The starting design was a 119-residue nanobody modelled against a late competence development ComFB family protein from Thermithiobacillus. All structures and effects on binding described here were computed, and none has been tested by experiment.

Target sequence: MEFENVHNYFEHLVFNQVRKQLQDVSQDFCEDVACVALNSLPPRYVRQSVDLLFYMSIEESKEMEGRVEAAVTQAIEYVSTRMRDREGI

Starting nanobody: EVQLLESGGGLVQPGGSLRLSCAASGRISGIIIMAWFRQAPGKERELVSEIIVGPIIYYADSVKGRFTISRDNSKNTLYLQMNSLKPEDTAVYYCNAIQYDNNEISNYWGQGTLVTVSS

Here is the predicted structure of the unmutated complex.
């Protein structure tokens, strides 16, 4: 039994936002940011089906994109300041 | 390794302006924070301003509205525009960079540039 069609709705949205907001940083940093952003968003699992994506209103989609954008920005700040704290600065 | 070289310090009268520069060279990939710190005689080194990737910019309360941090990625140079300078801004200003790569954090400092605000 395979579960290839069950995904967290936010994964690709977060990954795209990380690529958009961050350039010239390590893969490790991007992955840390992505994890923090995903963990700050509510769990939302979907079947890889057009029903949810086709029936989501424009307003709902814009709100979700805005939440993801903010979550990634906040994650960047969180990860970066934690690394500065580890250096005792 | 990353090398940081500050310039632009000097003597200026109260109310004057200076622009500090910090040129970064070497293996600069993976720098996630660049910052200006300062240390006045007999005081601890303090954060003045920083740019976190994104970008996210922070200013200490004592310099807000007077200082502006910026970065030119094509020249790998960090700037600090200091306006409306006050005697309490007198300090050695240091450039700092935090690099994160391969699960390792590296911290780099320049040698500093002296800013003196006095009549």
């Amino acid at each position: 039994m395979e579960f290839e069609n069950v995904h967290n709705y936010f994964e690709h949205l977060v990954f795209n936002q990380v690529r958009k907001q961050l350039q010239d940083v390590s893969q490790d940093f991007c992955e840390d940011v992505a994890c923090v952003a995903l963990n700050s968003l509510p769990p939302r699992y979907v079947r890889q089906s057009v029903d949810l994506l086709f029936y989501m209103s424009i307003e709902e989609s814009k709100e979700m994109e805005g939440r993801v954008e903010a979550a990634v920005t906040q994650a960047i700040e969180y990860v970066s300041t934690r690394m500065r704290d580890r250096e005792g600065i | 390794e990353v090398q940081l070289l500050e310039s632009g310090g000097g003597l200026v009268q109260p109310g004057g302006s200076l622009r500090l520069s910090c040129a970064a060279s070497g293996r600069i990939s993976g720098i996630i924070i660049m910052a200006w710190f300062r240390q006045a005689p007999g005081k601890e080194r303090e954060l003045v301003s920083e740019i976190i990737v994104g970008p996210i910019i922070y200013y200490a309360d004592s310099v807000k509205g007077r200082f502006t941090i910026s970065r030119d990625n094509s020249k790998n140079t960090l700037y600090l525009q200091m306006n409306s300078l006050k005697p309490e801004d007198t300090a050695v200003y240091y450039c700092n960079a935090i690099q994160y790569d391969n699960n390792e954090i590296s911290n780099y400092w320049g040698q500093g540039t002296l800013v003196t605000v006095s009549s």

Residues are numbered sequentially along each chain, without an antibody numbering scheme. The nanobody sat across two helical stretches of the target, one carrying D28, F29 and D32 and the other running from T73 to E87, and reached the loop around S26.

In CDR1, I32 packed against target F29, S80 and M83, I33 lay on target S80 and R84, and G30 made a backbone hydrogen bond with target D24. In CDR2, E50 formed a salt bridge with target R84, I52 met target S80, V53 covered target L22, V25 and F29, and I56 rested on target I76 and E77. CDR3 stretched from target S26 to I89, where framework residues F37 and W109 also made contact.

## I98L in CDR3

Incorporating I98L was predicted to leave affinity about the same. The isoleucine had only grazed target E87 and I89, whereas leucine packed against both and against R84. Elsewhere, binder G30 lost its hydrogen bond with target D24, and binder N107 left target I89. These gains and losses may have offset each other. The starting design remained the running best.

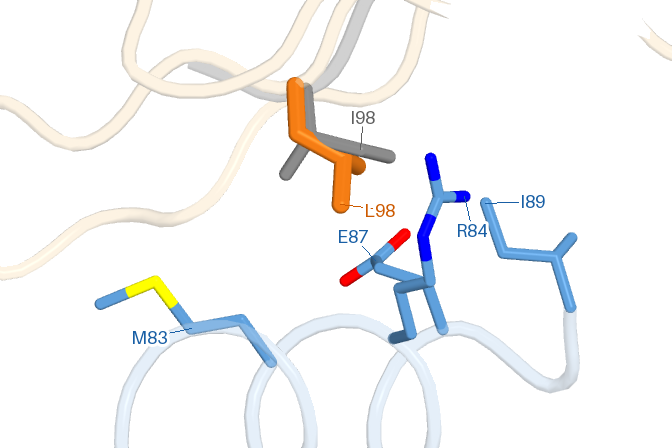
I98L beside target M83, R84, E87 and I89, with the old side chain gray, the new one orange and target residues blue. The close-ups each come from a single predicted structure, whose polar contacts are dashed; the description keeps to bonds found in a majority of the models.

## G54Y in CDR2

Relative to the running best, G54Y was predicted to bind far worse. The glycine had made only glancing contact with target Q21, and the tyrosine variant could not be placed reliably, so its contacts were unknown. The ring may have lacked room, or the loop may have needed a backbone conformation that glycine adopts more easily. The swap was dropped.

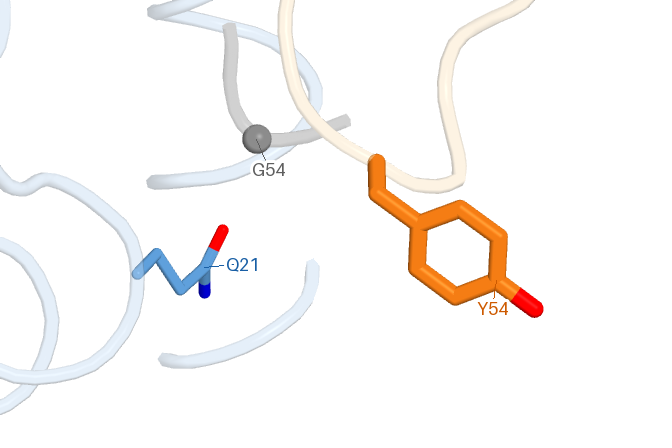
G54Y near target Q21, with the variant laid onto the earlier design's pose.

## G30D in CDR1

The G30D variant bound the target better in the prediction. Glycine had offered a backbone hydrogen bond to target D24. Aspartate instead packed against target S26 and hydrogen-bonded to its backbone. An exposed loop backbone is a natural partner for a short polar side chain, which plausibly explained the gain, even though binder D101 now lay near the like-charged target D28. This design became the running best.

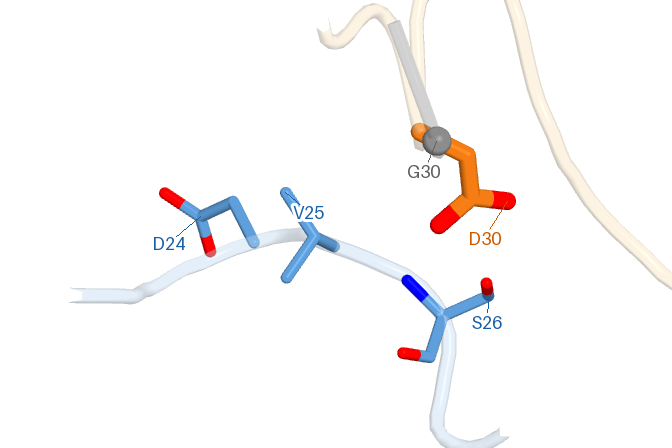
G30D alongside target D24, V25 and S26.

## A35G in CDR1

What A35G did, in the model, was leave binding much as it was. The alanine had just brushed target R84, and glycine made no lasting contact. Binder E50 gained packing against that arginine, so the missing methyl group seemed to matter little. The running best kept its alanine.

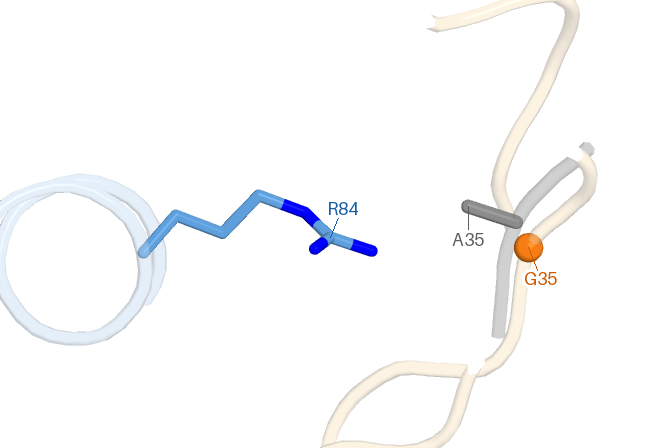
A35G near target R84.

## Y58N in CDR2

Incorporating Y58N was predicted to boost affinity. Despite its size, the tyrosine had made no stable contact with the target, while asparagine hydrogen-bonded to target E77. Its amide can donate to a carboxylate and apparently had the right reach. A hydrogen bond between binder N96 and target R84 disappeared. Y58N joined G30D in the running best.

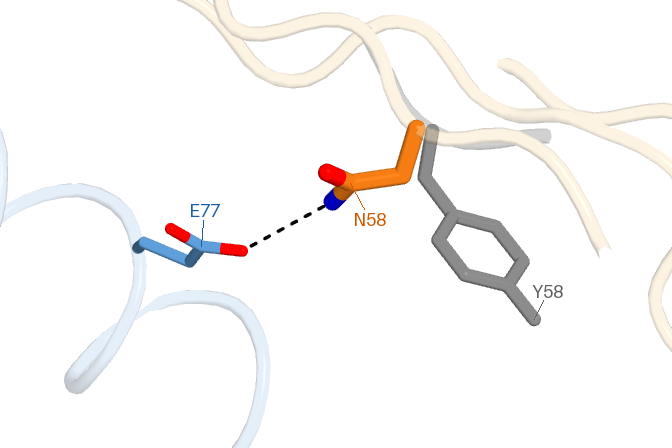
Y58N beside target E77.

## G54T+I56Y in CDR2

Relative to the running best, G54T+I56Y was expected to bind far worse. Threonine 54 packed on target I76, where glycine had only skimmed Q21 and L22. Binder I56 had spanned target T73, I76 and E77, but tyrosine kept only E77. Binder N58 also lost its hydrogen bond to that glutamate, while the bond from binder N96 to target R84 returned. A disturbed CDR2 fit was a likely cause, though this design could not separate the swaps. Neither was kept.

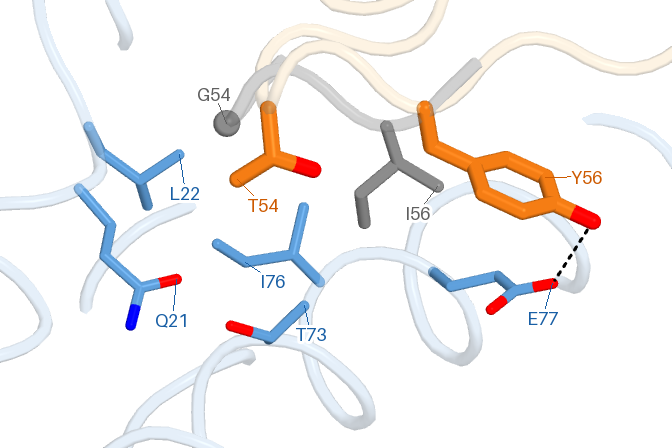
G54T+I56Y with target Q21, L22, T73, I76 and E77.

## V53A+I98W in CDR2 and CDR3

The V53A+I98W variant was modelled as binding the target far worse. Valine had packed into the hydrophobic patch of target L22, V25 and F29, which alanine hardly reached. Tryptophan 98 added packing on target R84, E87 and I89, but binder F37 and W109 lost target I89, and binder N107 lost target E87. An underfilled patch, a bulky ring displacing its neighbors, or both could have been responsible. The pair was discarded.

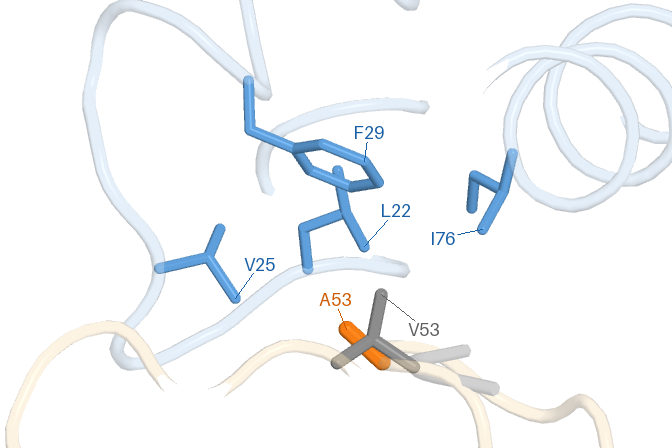
V53A facing target L22, V25, F29 and I76.

## E104I in CDR3

What E104I did to predicted binding was essentially nothing. Neither glutamate nor isoleucine held a contact with the target, which probably explained why trading a charge for a hydrophobic group went unnoticed. The running best was unchanged.

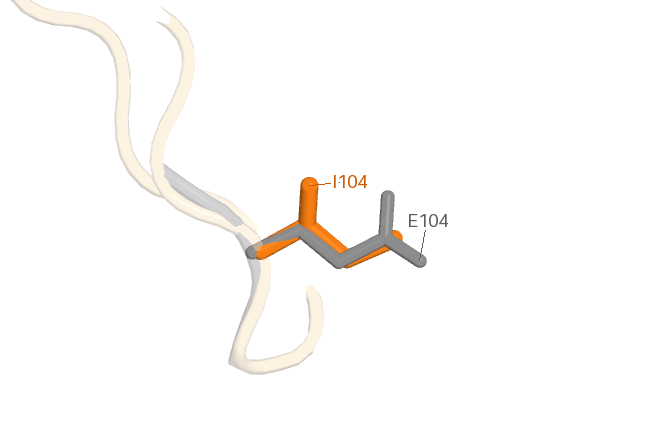
E104I, with no target residue close enough to be drawn.

## N58V in CDR2

Incorporating N58V was expected to reduce affinity. Asparagine's hydrogen bond to target E77 gave way to a faint touch from valine, whose side chain has no donor. The return of the bond between binder N96 and target R84 evidently did not compensate. Since both the larger tyrosine and the small valine fared worse than asparagine, a well-placed donor seemed to count for more than size alone. N58 stayed.

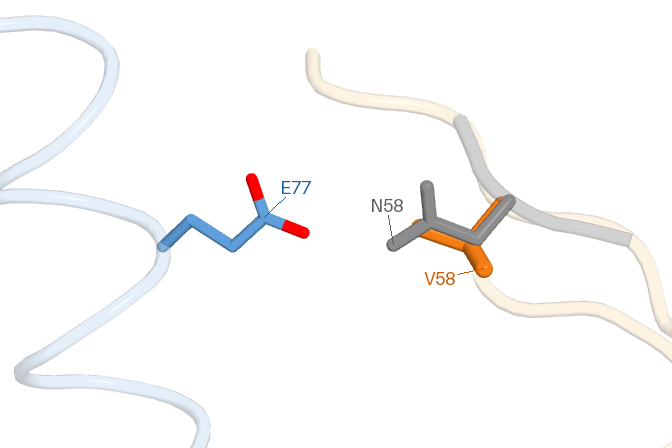
N58V beside target E77.

## I56M in CDR2

Relative to the running best, I56M probably bound worse, according to the model. Methionine retained packing on target E77 but gave up isoleucine's contacts with T73 and I76. Binder N58 lost its bond to target E77, and binder N96 again bonded to target R84. A flexible, unbranched chain apparently covered this helix surface less well than a compact, branched one. The swap was not kept.

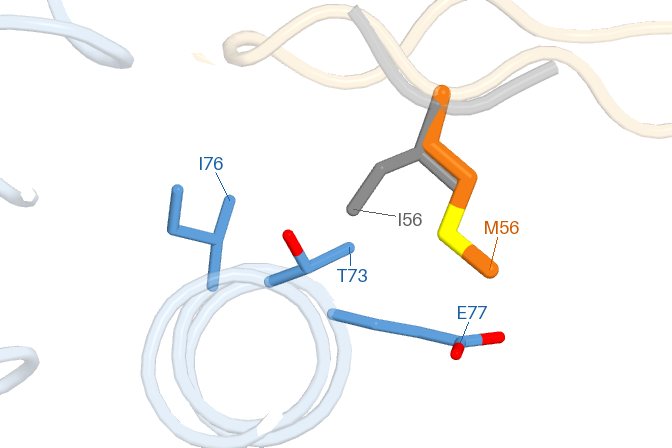
I56M against target T73, I76 and E77.

## I56Y in CDR2

The I56Y variant was predicted to bind the target far worse. Tyrosine packed on target T73 and I76 and added hydrogen bonds to Q21 and T73, but lost isoleucine's packing on E77. The contacts alone did not explain so large a drop, although the ring may have fitted the site poorly. This swap was thus enough to cause a large predicted loss without G54T, whose own effect remained unknown. I56 was retained.

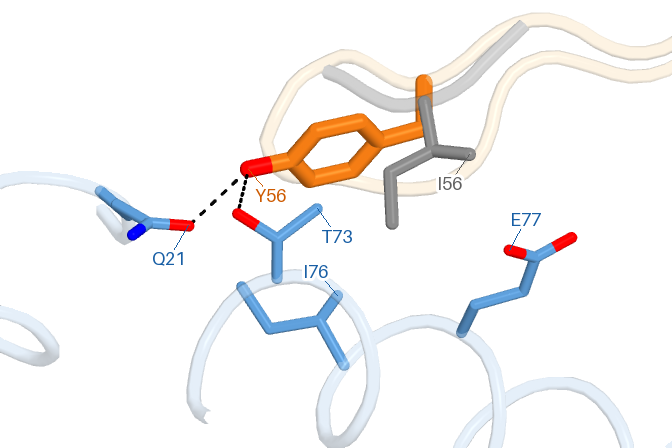
I56Y among target Q21, T73, I76 and E77.

## I33A in CDR1

What I33A did, by the prediction, was sharply reduce binding. Isoleucine had packed on target S80 and R84, and alanine kept no contact. Binder D30 also lost its hold on target S26, and binder I32 came off target M83. Binder I52 and Y100 picked up target E77 and V79, respectively. The spread of these changes suggested that I33 helped seat the whole of CDR1, and it stayed in the running best.

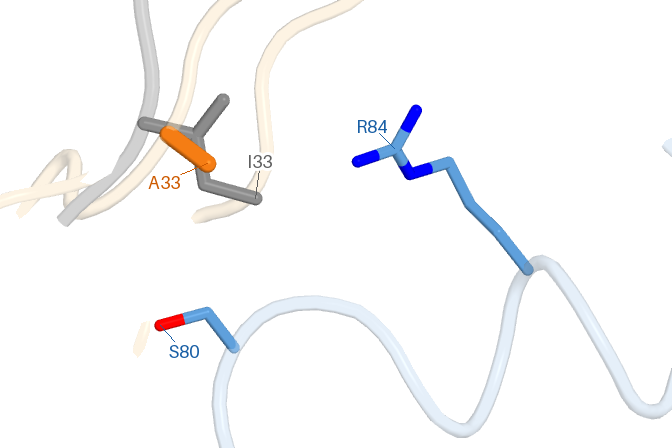
I33A opposite target S80 and R84.

## D101G in CDR3

Incorporating D101G was not expected to alter affinity appreciably. Aspartate had packed on target S26 while sitting close to the negative charge of target D28. Glycine scarcely touched either. Relief from repulsion may have balanced the lost packing, or neither may have mattered much. The running best kept D101.

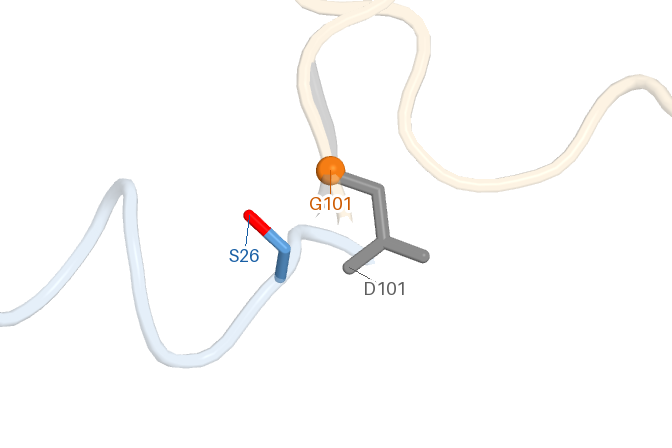
D101G beside target S26.

## I56H+N102R in CDR2 and CDR3

Relative to the running best, I56H+N102R was predicted to bind worse. Histidine preserved packing on target T73, I76 and E77 and added a hydrogen bond to the T73 backbone, but binder N58 lost its bond to target E77. Arginine 102 kept the backbone hydrogen bond to target D28 without forming a salt bridge. The lost N58 bond was a plausible contributor, although neither swap was isolated. Both were dropped.

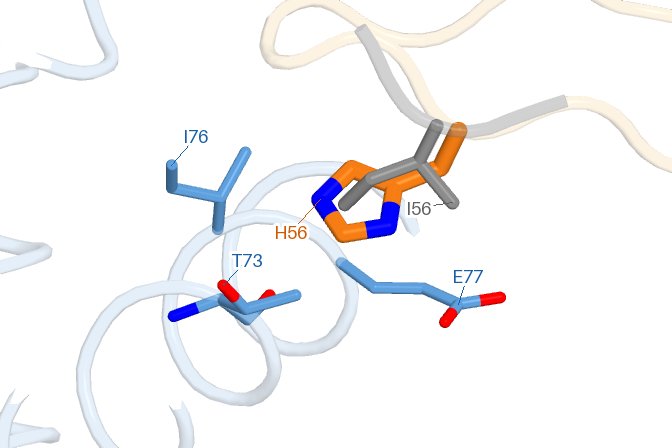
I56H against target T73, I76 and E77.

## Y100K in CDR3

The Y100K variant bound the target worse in the model. Tyrosine had packed on target D28, F29 and M83, hydrogen-bonded to D32, and bonded to S26 through its backbone. Lysine kept the S26, F29 and M83 contacts and formed a salt bridge with D28, but lost the D32 bond. Binder I52 and D101 also lost packing on target S80 and S26, respectively. A broad ring with a polar tip apparently suited this mixed surface better than a flexible, charged chain. Y100 stayed.

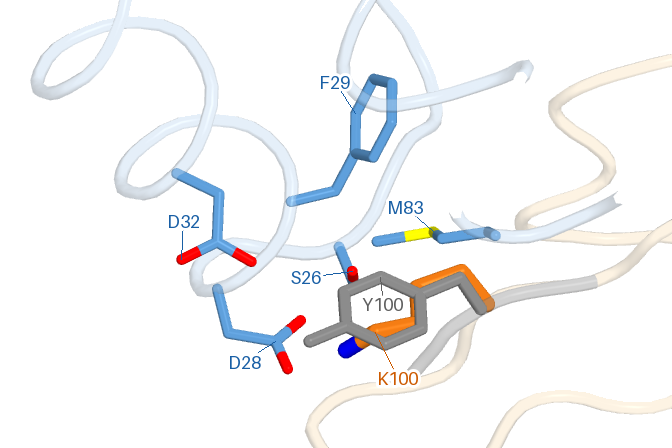
Y100K with target S26, D28, F29, D32 and M83.

## D30Y+I105V in CDR1 and CDR3

What D30Y+I105V did was boost predicted binding. In the running best, aspartate 30 had packed on target S26 and hydrogen-bonded to the backbones of both D24 and S26. Tyrosine exchanged those bonds for packing along D24, V25 and S26. Valine 105 kept isoleucine's contacts with target M83 and E87 but no longer reached R86. Broader coverage of the loop may have helped, though the credit could not be divided. Both swaps entered the running best.

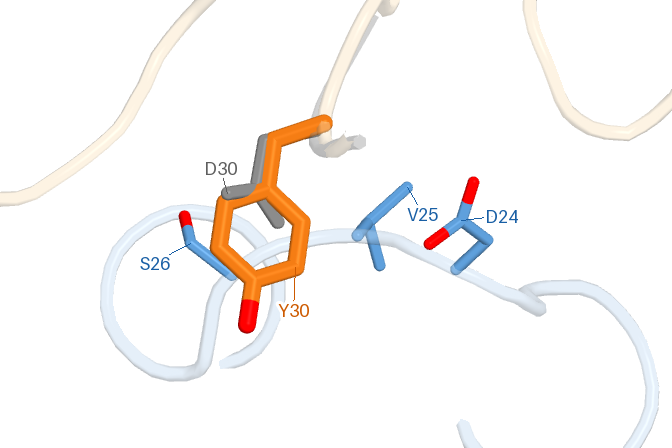
D30Y along target D24, V25 and S26.

## I52V+D101T in CDR2 and CDR3

Incorporating I52V+D101T was predicted to reduce affinity. Binder I52 by now only lightly touched target I76, E77, S80 and T81, and valine brushed just I76 and S80. Threonine 101 removed the like-charge pairing with target D28 but lost packing on S26. Binder I32 also left target S80, and binder N107 left target I89. Several small packing losses may have added up, with each swap's share unknown. Neither was carried forward.

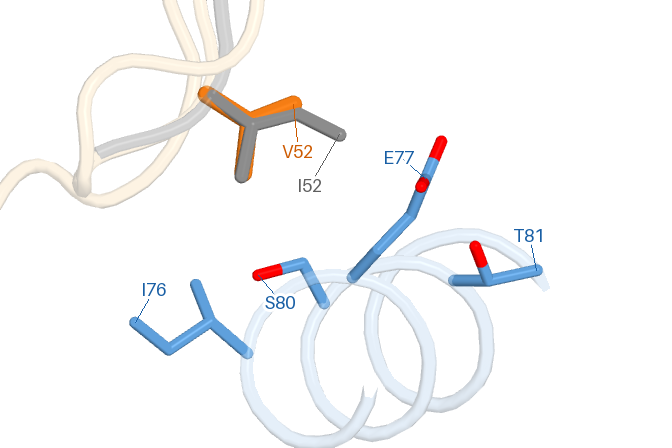
I52V near target I76, E77, S80 and T81.

## Y30K+Y100P in CDR1 and CDR3

Relative to the running best, Y30K+Y100P was expected to bind far worse. Lysine 30 still packed on target V25 and S26 and replaced packing on D24 with a backbone hydrogen bond. Proline 100 kept target F29 and M83 but lost the D28 packing and the bonds to S26 and D32. Proline has neither a backbone NH nor a hydroxyl, which made it a likely contributor, though the swaps were not separated. Binder I32 and D101 lost packing too, and new contacts from binder F37 and N96 to target R84 did not rescue the design. It was set aside.

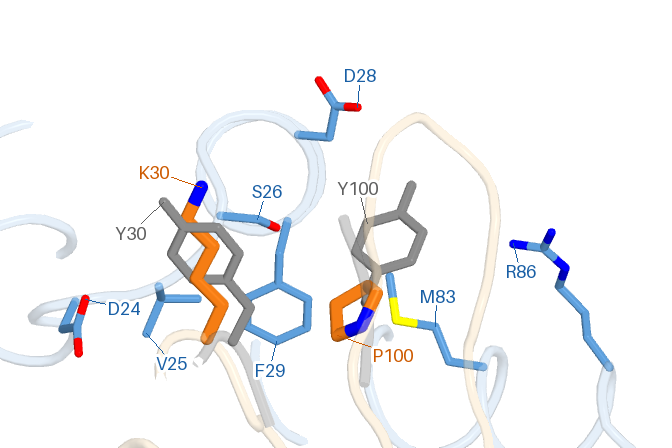
Y30K+Y100P with target D24, V25, S26, D28, F29, M83 and R86.

## The final design

The best design overall carried G30Y+Y58N+I105V relative to the start. It was predicted to bind far better than the starting nanobody, with moderate confidence in the modelled interface.

Final nanobody: EVQLLESGGGLVQPGGSLRLSCAASGRISYIIIMAWFRQAPGKERELVSEIIVGPIINYADSVKGRFTISRDNSKNTLYLQMNSLKPEDTAVYYCNAIQYDNNEVSNYWGQGTLVTVSS

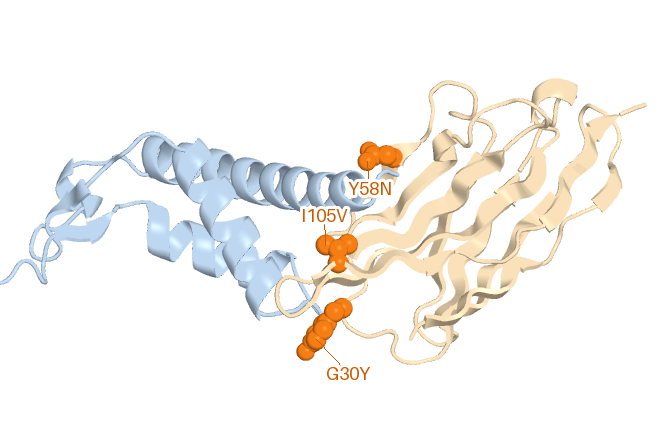
The whole final complex, with the target pale blue, the binder pale orange and the side chains that differ from the start as orange spheres.

## What this target wanted from a binder

The predictions favored branched hydrophobic side chains against the target's T73 to E87 helix, above all isoleucine at binder 33, over target S80 and R84, and at binder 56, over target T73, I76 and E77. They also favored a short hydrogen-bond donor, asparagine, at binder 58 facing target E77, and tyrosine at binder 100 spanning target D28, F29, D32 and M83. At binder 30, a side chain engaging the target's D24 to S26 loop was preferred: aspartate improved on glycine, and tyrosine did better still when paired with valine at 105.

Binder I32 and V53 around target F29, the salt bridge from binder E50 to target R84, and the CDR3 backbone bonds to target S26 and D28 all persisted in the final design, though their separate contributions were not established. Binder positions 35, 98, 101 and 104 each tolerated the single swap tried alone there.

The predictions argued against shrinking binder I33, placing tyrosine at 54 or 56, putting methionine at 56, or removing the donor at 58. They also discouraged giving up a close fit for an extra polar contact, since neither the new hydrogen bonds at binder 56 nor the salt bridge at binder 100 made up for the side chain it replaced.